Q: The target is a tyrosine phosphatase from Lysobacter, possibly just one domain of it: MAIRELLASSGLPVDDLDTSAIEWWVADREGELAGVVGLERHGQAGLLRSLAVNDRIRGGGLGRRLVERIELHARAQGLSQLVLLTQTASDFFSRLGYERVERQTIPAAVRDSAQFRSICPASAACMRKYLSGFEGS

The starting binder is: DKNIEVYAELVGIKIYIENGKKVRKYLYAIRQYNKKTKKIRYRVLVIVFGEPEEEEGDIRIYKVPLYWKKAKDLEELRKLAEEYKEKYLN

Predicted starting complex, target first:
Amino acid sequence: MAIRELLASSGLPVDDLDTSAIEWWVADREGELAGVVGLERHGQAGLLRSLAVNDRIRGGGLGRRLVERIELHARAQGLSQLVLLTQTASDFFSRLGYERVERQTIPAAVRDSAQFRSICPASAACMRKYLSGFEGS
Amino acid sequence: DKNIEVYAELVGIKIYIENGKKVRKYLYAIRQYNKKTKKIRYRVLVIVFGEPEEEEGDIRIYKVPLYWKKAKDLEELRKLAEEYKEKYLN
């Protein structure tokens, strides 16, 4: 099943994660799993986790749509910003309005999380998007 | 990551209609092999698809509940898979 391939690529099963603390969105194309992304809340910041998109899905900008769905949810939850660590997708997130930042500028609640401190390499790019200015713009 | 091999076996499916809405539940028995440490980790995972939050074209996006638990070995994995089948797929 496509779910097995997605699980293998998403990072979901690779660590001892408390999945009850992470909210998950899955994209489906006519019964085939096409993408996944998670959101872990830390105070007023959200940590984007495990974005994976099947490259064979053409058109539609599925990665963008998944991130936009999470941004909508995060605003409804009162979060002021979304943060992520990535080694491979910095250009993608930059096009979505995320900026590279120094890790020290990220709220302590996120920096001190197990995922932020121990799961991703220290060399991964740290990126942030503020959400509170969306309505004023 | 690069040292991790994941083997997921689909061991349960339930698909039904509730209030005119399709619900799909999938139960997996998962083994993760770490090539560096030579250790195997075991877990069960249930994924539930309900009403999509967004539909556009042929793409649907779902917020999905995930329920999972680690097992210490293959024997416990089998027992846990049956337990989760009763709990979530019933």

A: All structures and binding effects here are computed predictions, not measurements.

Q: Is there any binding penalty from the binder mutation W68R?

A: None is predicted, and no bonus either. On strand 6, Trp68 packs against target Leu17, Asp18 and Thr19 and hydrogen-bonds to Thr19. Arginine only grazes that region, so those contacts seem dispensable. The starting design remains the current lead.

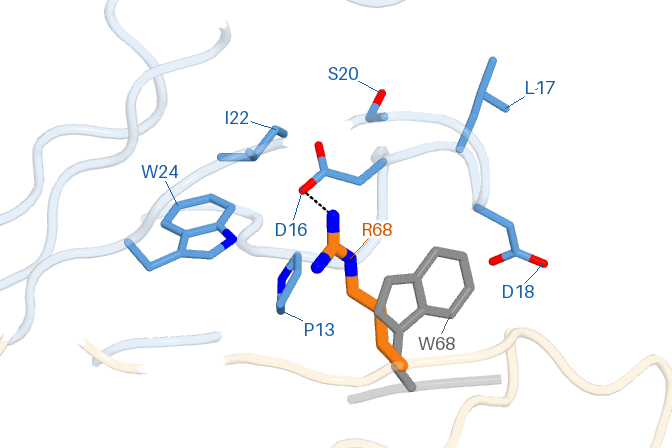
W68R near target Leu17, Asp18 and Trp24, with the old side chain gray, the new one orange and target residues blue. Dashes in these pictures mark polar contacts in a single prediction; a bond that most other predictions lack is treated as absent in the text.

Q: What's the verdict on K70H?

A: No real change in predicted binding. Neither lysine nor histidine at this strand 6 position keeps a steady contact with the target.

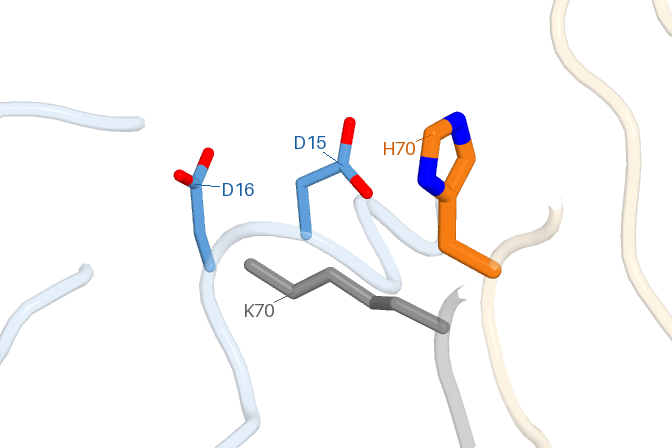
K70H with target Asp15 and Asp16.

Q: I only have budget for improvements. Does L10A/E56K/I61V qualify?

A: It doesn't; modelled binding is flat. Position 10 is off the interface, and either residue at 56 only brushes target Arg65. On strand 5, the shorter Val61 loosens isoleucine's packing against target Trp25, Ala27 and Leu66, at no apparent net cost.

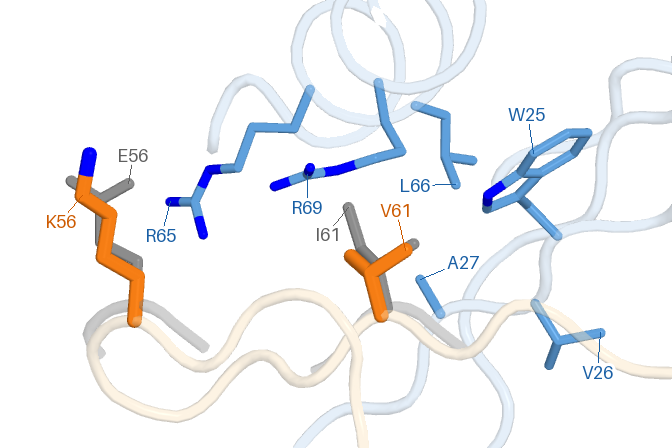
I61V and E56K with target Trp25, Ala27, Arg65 and Leu66.

Q: Would swapping the current lead for L45R/E53D/Y62K help?

A: No, it is a large predicted setback, with no reliable binding pose. In the current lead, Leu45 packs against target Leu7, Glu53 bonds to target Trp25 and Arg69, and Tyr62 pairs backbones with target Val26. A charge in Leu45's hydrophobic spot may be costly, but any of the three could be responsible.

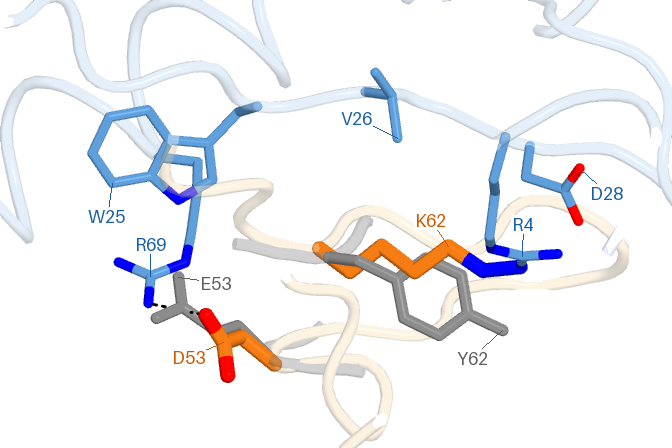
Y62K and E53D with target Trp25, Val26, Asp28 and Arg69.

Q: Does binding go down after Q32E/E56R/R60G?

A: No, it is predicted to go up, and this becomes the current lead. Position 32 loses its contact with target Val14, Arg56 packs against target Arg65 despite their like charges, and Gly60 keeps the backbone hydrogen bond to target Asp28. Binder Arg24 gains a salt bridge to that aspartate. The fit may have shifted, but no single mutation can take the credit.

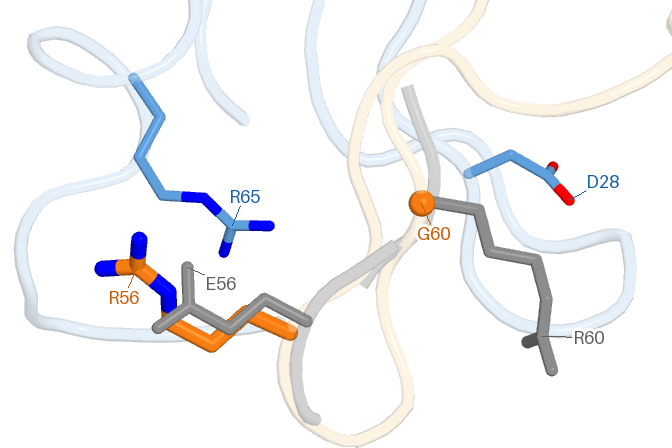
R60G and E56R with target Asp28 and Arg65.

Q: Is K38G a favorable change?

A: It is neutral in the prediction. This strand 3 position has no steady target contact with or without a side chain.

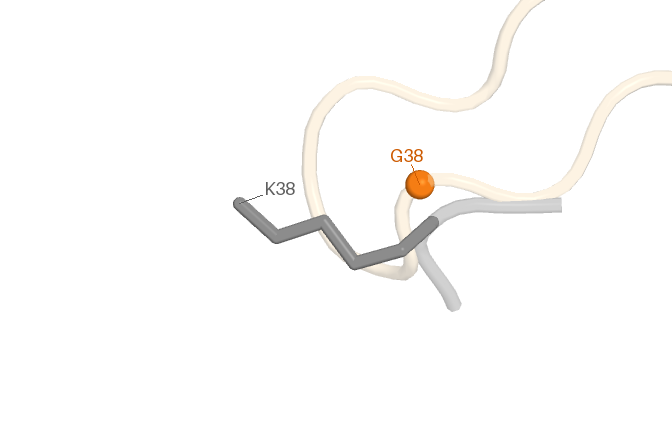
K38G, with the old binder laid onto the new pose and no target residue close enough to draw.

Q: Does I61Y carry a penalty?

A: Neither a penalty nor a bonus is expected. Tyrosine still packs against target Ala27, Arg65, Leu66 and Arg69, trading Trp25 for Leu62. This patch seems to accept hydrophobic side chains of different sizes.

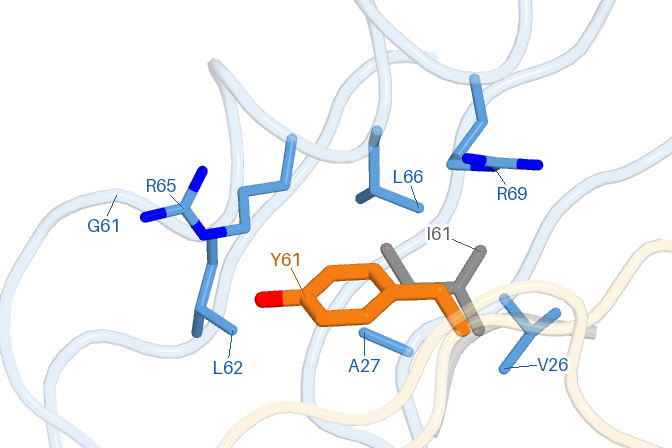
I61Y with target Ala27, Leu62, Arg65, Leu66 and Arg69.

Q: And the verdict on V6N/R43Q/K63P?

A: Predicted binding holds steady. Asn6 loosens strand 1's contacts with target Arg4, Leu7 and Ala8, and Gln43 drops a hydrogen bond to the backbone of target Leu12. Pro63 gives up the salt bridge to target Glu23 but still rests on Trp25. None of the lost bonds looks essential.

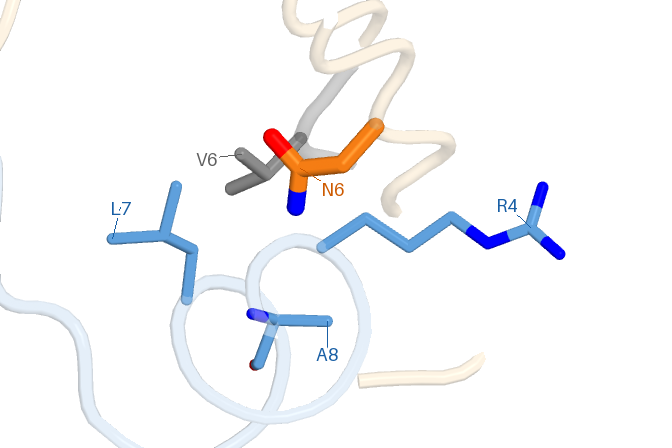
V6N with target Arg4, Leu7 and Ala8.

Q: Does L45M/I61E/K63Y make the cut as an improvement?

A: It doesn't; predicted binding falls sharply, with no trustworthy pose. In the current lead, Leu45 grazes target Leu7, and Lys63 contacts target Glu23 and Trp25. Glu61 would put a charge against target Ala27 and Leu66, a plausible cause, though not an isolated one.

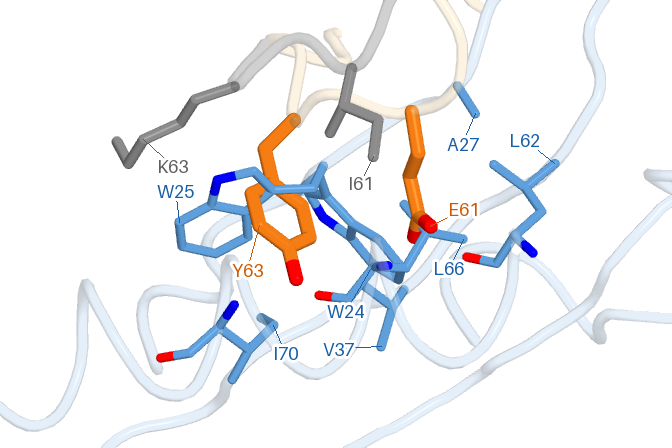
K63Y and I61E laid onto the earlier design's pose, with target Trp25, Ala27 and Leu66.

Q: Would switching to R56L improve the current lead?

A: No, it is a lateral move in the model. Leucine on strand 4 still packs against target Arg65, without the like-charge pairing. Any relief may be offset by binder Ile61 losing contact with target Trp25 and Ala27.

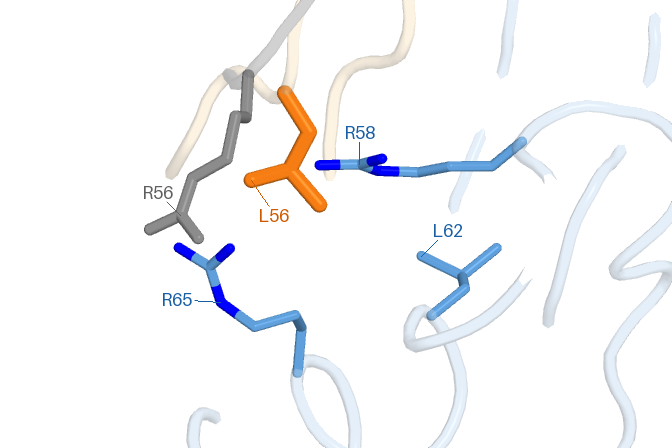
R56L with target Arg58, Leu62 and Arg65.

Q: Does binding drop with R41E?

A: No, it is predicted to stay level. Neither residue at this strand 3 position holds a target contact, which probably explains why reversing the charge matters little.

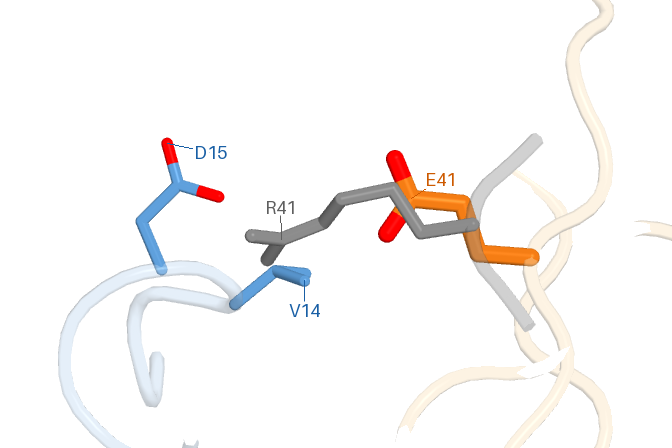
R41E with target Val14 and Asp15.

Q: Is I4V/D58G/V64I favorable?

A: No, the prediction is unfavorable. Val4 loses a faint contact with target Ala8, while Ile64 preserves valine's contacts with target Trp24 and Val26. In a binder loop, Gly58 forfeits aspartate's packing and salt bridge with target Arg29, which may be the main cost.

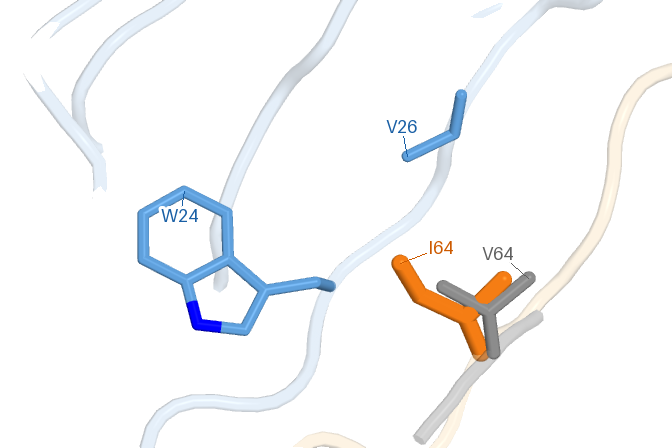
V64I with target Trp24 and Val26.

Q: Any penalty from V6I/R43D/E54P?

A: Yes, a large predicted one. Ile6 still packs against target Leu7 and Ala8 but loses the hydrogen bond to Arg4, and Asp43 loses the one to target Leu12. Pro54 abandons target Arg65 and Arg69 and could distort strand 4. Since similar losses at 6 and 43 are tolerated in V6N/R43Q/K63P, the proline is a reasonable suspect.

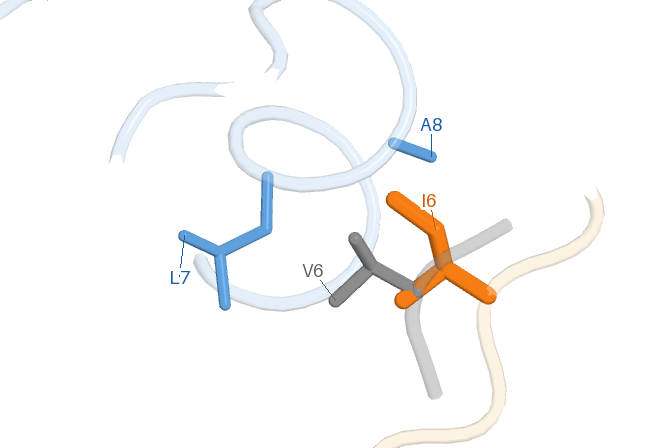
V6I with target Leu7 and Ala8.

Q: What's the verdict on E53L?

A: Indifferent, by the prediction. Glu53's hydrogen bond to target Trp25 and salt bridge to Arg69 give way to packing and a backbone hydrogen bond with Arg69. Neighboring binder Glu54 takes over the salt bridge, perhaps compensating.

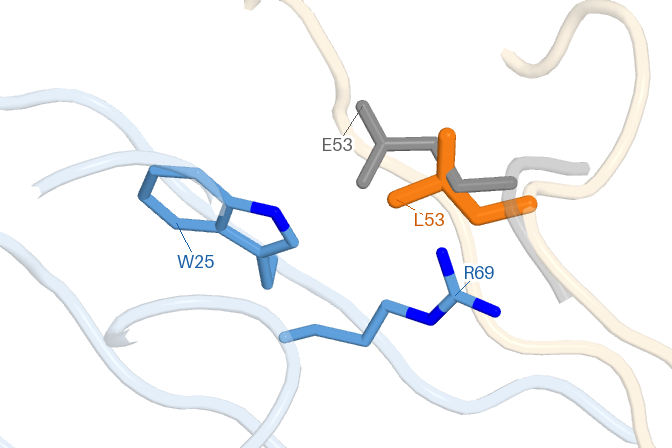
E53L with target Trp25 and Arg69.

Q: Does I61T/K63E/V64I earn a place in my budget?

A: It doesn't; modelled binding drops steeply, and no dependable pose emerges. Thr61 would bring a small polar group to the patch around target Leu66, and Glu63 would face target Glu23, turning attraction into repulsion. Both are likelier culprits than Ile64, which keeps its contacts with target Trp24 and Val26 in I4V/D58G/V64I.

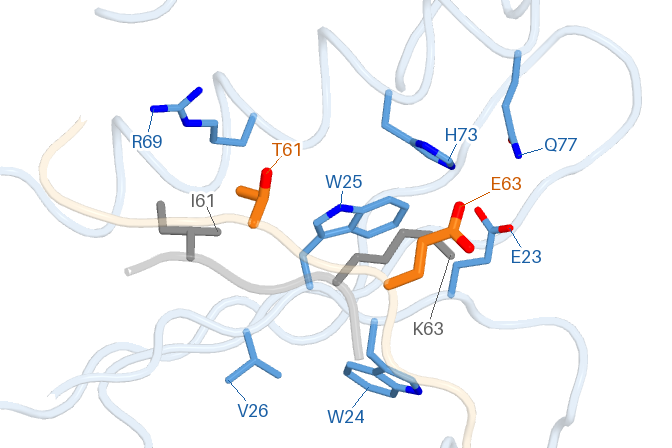
I61T and K63E with target Glu23, Trp25 and Arg69.

Q: Would Y26Q be a better choice than the current lead?

A: Yes, it is a predicted improvement and becomes the current lead. On strand 2, tyrosine merely packs against target Gly31, whereas glutamine hydrogen-bonds to its backbone. A flexible polar side chain seems to suit this loop, where glycine leaves the backbone accessible.

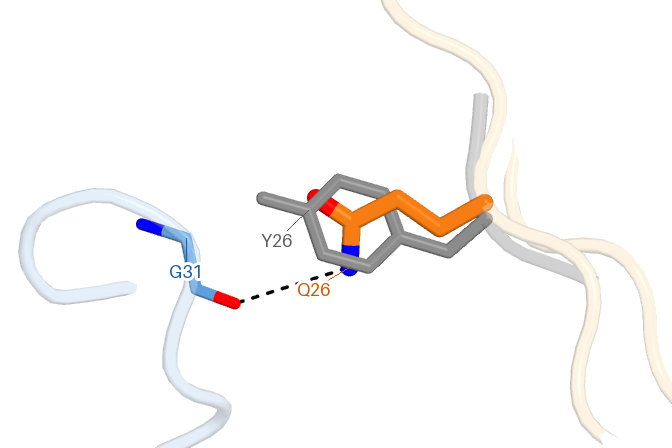
Y26Q with target Gly31.

Q: Does N34D/P65K/W68R weaken binding?

A: No, predicted binding rises, making this the current lead. Positions 34 and 65 have no steady target contact before or after. Trp68, by now packed against target Pro13 and Val14, becomes an arginine that hydrogen-bonds to target Ser9. W68R alone is neutral in the starting design, so the gain may depend on the other mutations.

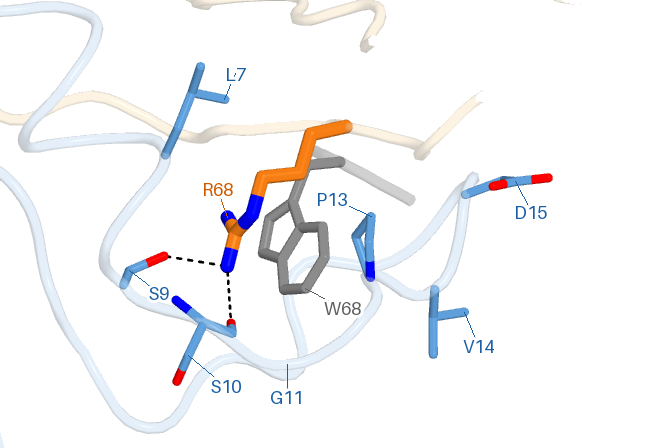
W68R with target Ser9, Pro13 and Val14.

Q: Is Y28I/I59E/Y88K a change for the better?

A: No, it is predicted to be strongly unfavorable. Ile28 still packs against target Ile3, and Glu59 stays on target Arg29 while gaining a salt bridge to Arg65. However, Lys88 in the binder's helix loses tyrosine's hydrogen bond to target Asp16, and binder Ile61 slips off target Trp25. These contacts don't fully explain so large a drop.

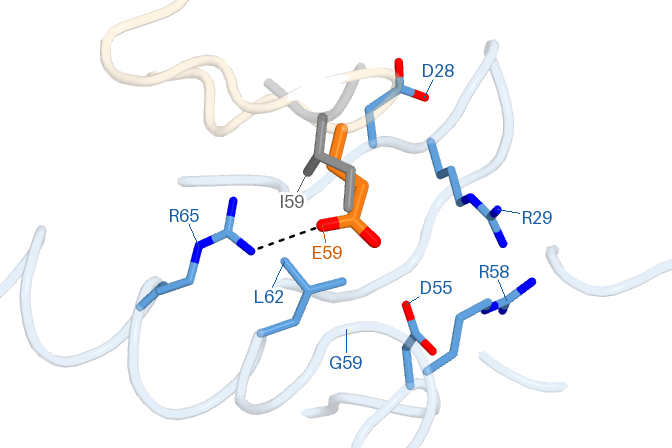
I59E with target Arg29 and Arg65.

Q: Is there a penalty for Y28H/R43Y/E53V?

A: Yes, the model predicts one. His28 loses the packing against target Ile3, Tyr43 only skims target Leu7, and Val53 touches target Arg69 without glutamate's polar bonds. Binder Gln26 also loses its bond to target Gly31. The cost may be shared among these losses.

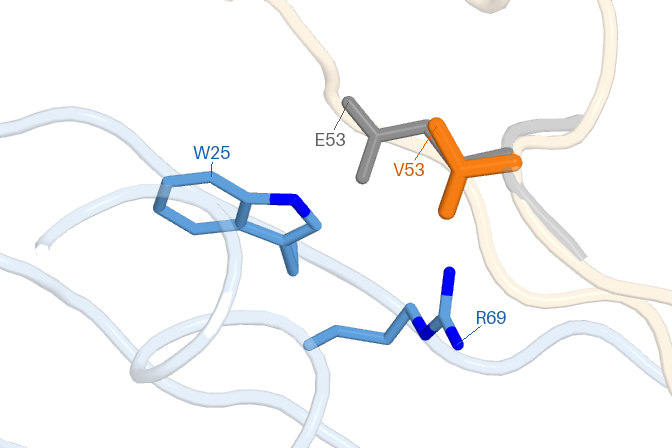
E53V with target Trp25 and Arg69.

Q: Which design is best overall?

A: The one combining Q32E/E56R/R60G, Y26Q and N34D/P65K/W68R. It is predicted to bind far better than the start, with a confidently modelled interface: DKNIEVYAELVGIKIYIENGKKVRKQLYAIREYDKKTKKIRYRVLVIVFGEPEEERGDIGIYKVKLYRKKAKDLEELRKLAEEYKEKYLN

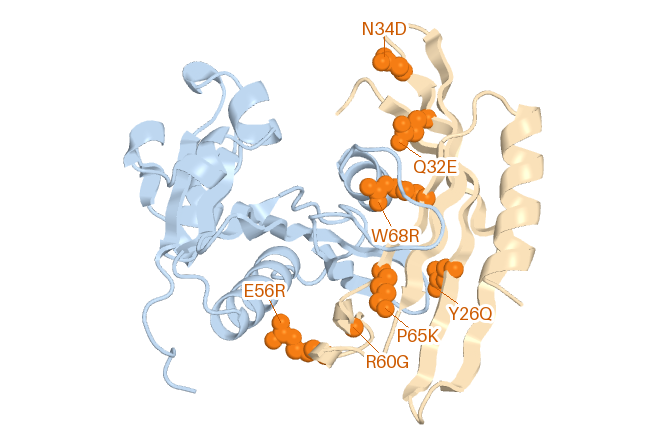
The final complex, with the target pale blue, the binder pale orange and side chains that differ from the start as orange spheres.

Q: What does this target want from a binder?

A: The predictions favor backbone pairing, with binder positions 60, 62 and 64 lying along target Asp28, Val26 and Trp24. Beside that pairing, position 61 suits a hydrophobic side chain: isoleucine, valine or tyrosine. Around it, they favor glutamine at 26 for target Gly31 and keeping Tyr28 against target Ile3.

Binder Glu53 and Glu54 complement target Arg69 and Arg65, while binder Arg24 and Lys63 meet target Asp28 and Glu23, though the salt bridges at 53 and 63 are replaceable. Binder Arg68 reaches target Ser9, and binder Tyr88 reaches target Asp16.

The predictions argue against glutamate or threonine at 61, glutamate at 63, proline at 54, glycine at 58 and replacing Leu45. Each appears only alongside other mutations, so these are cautions rather than isolated effects.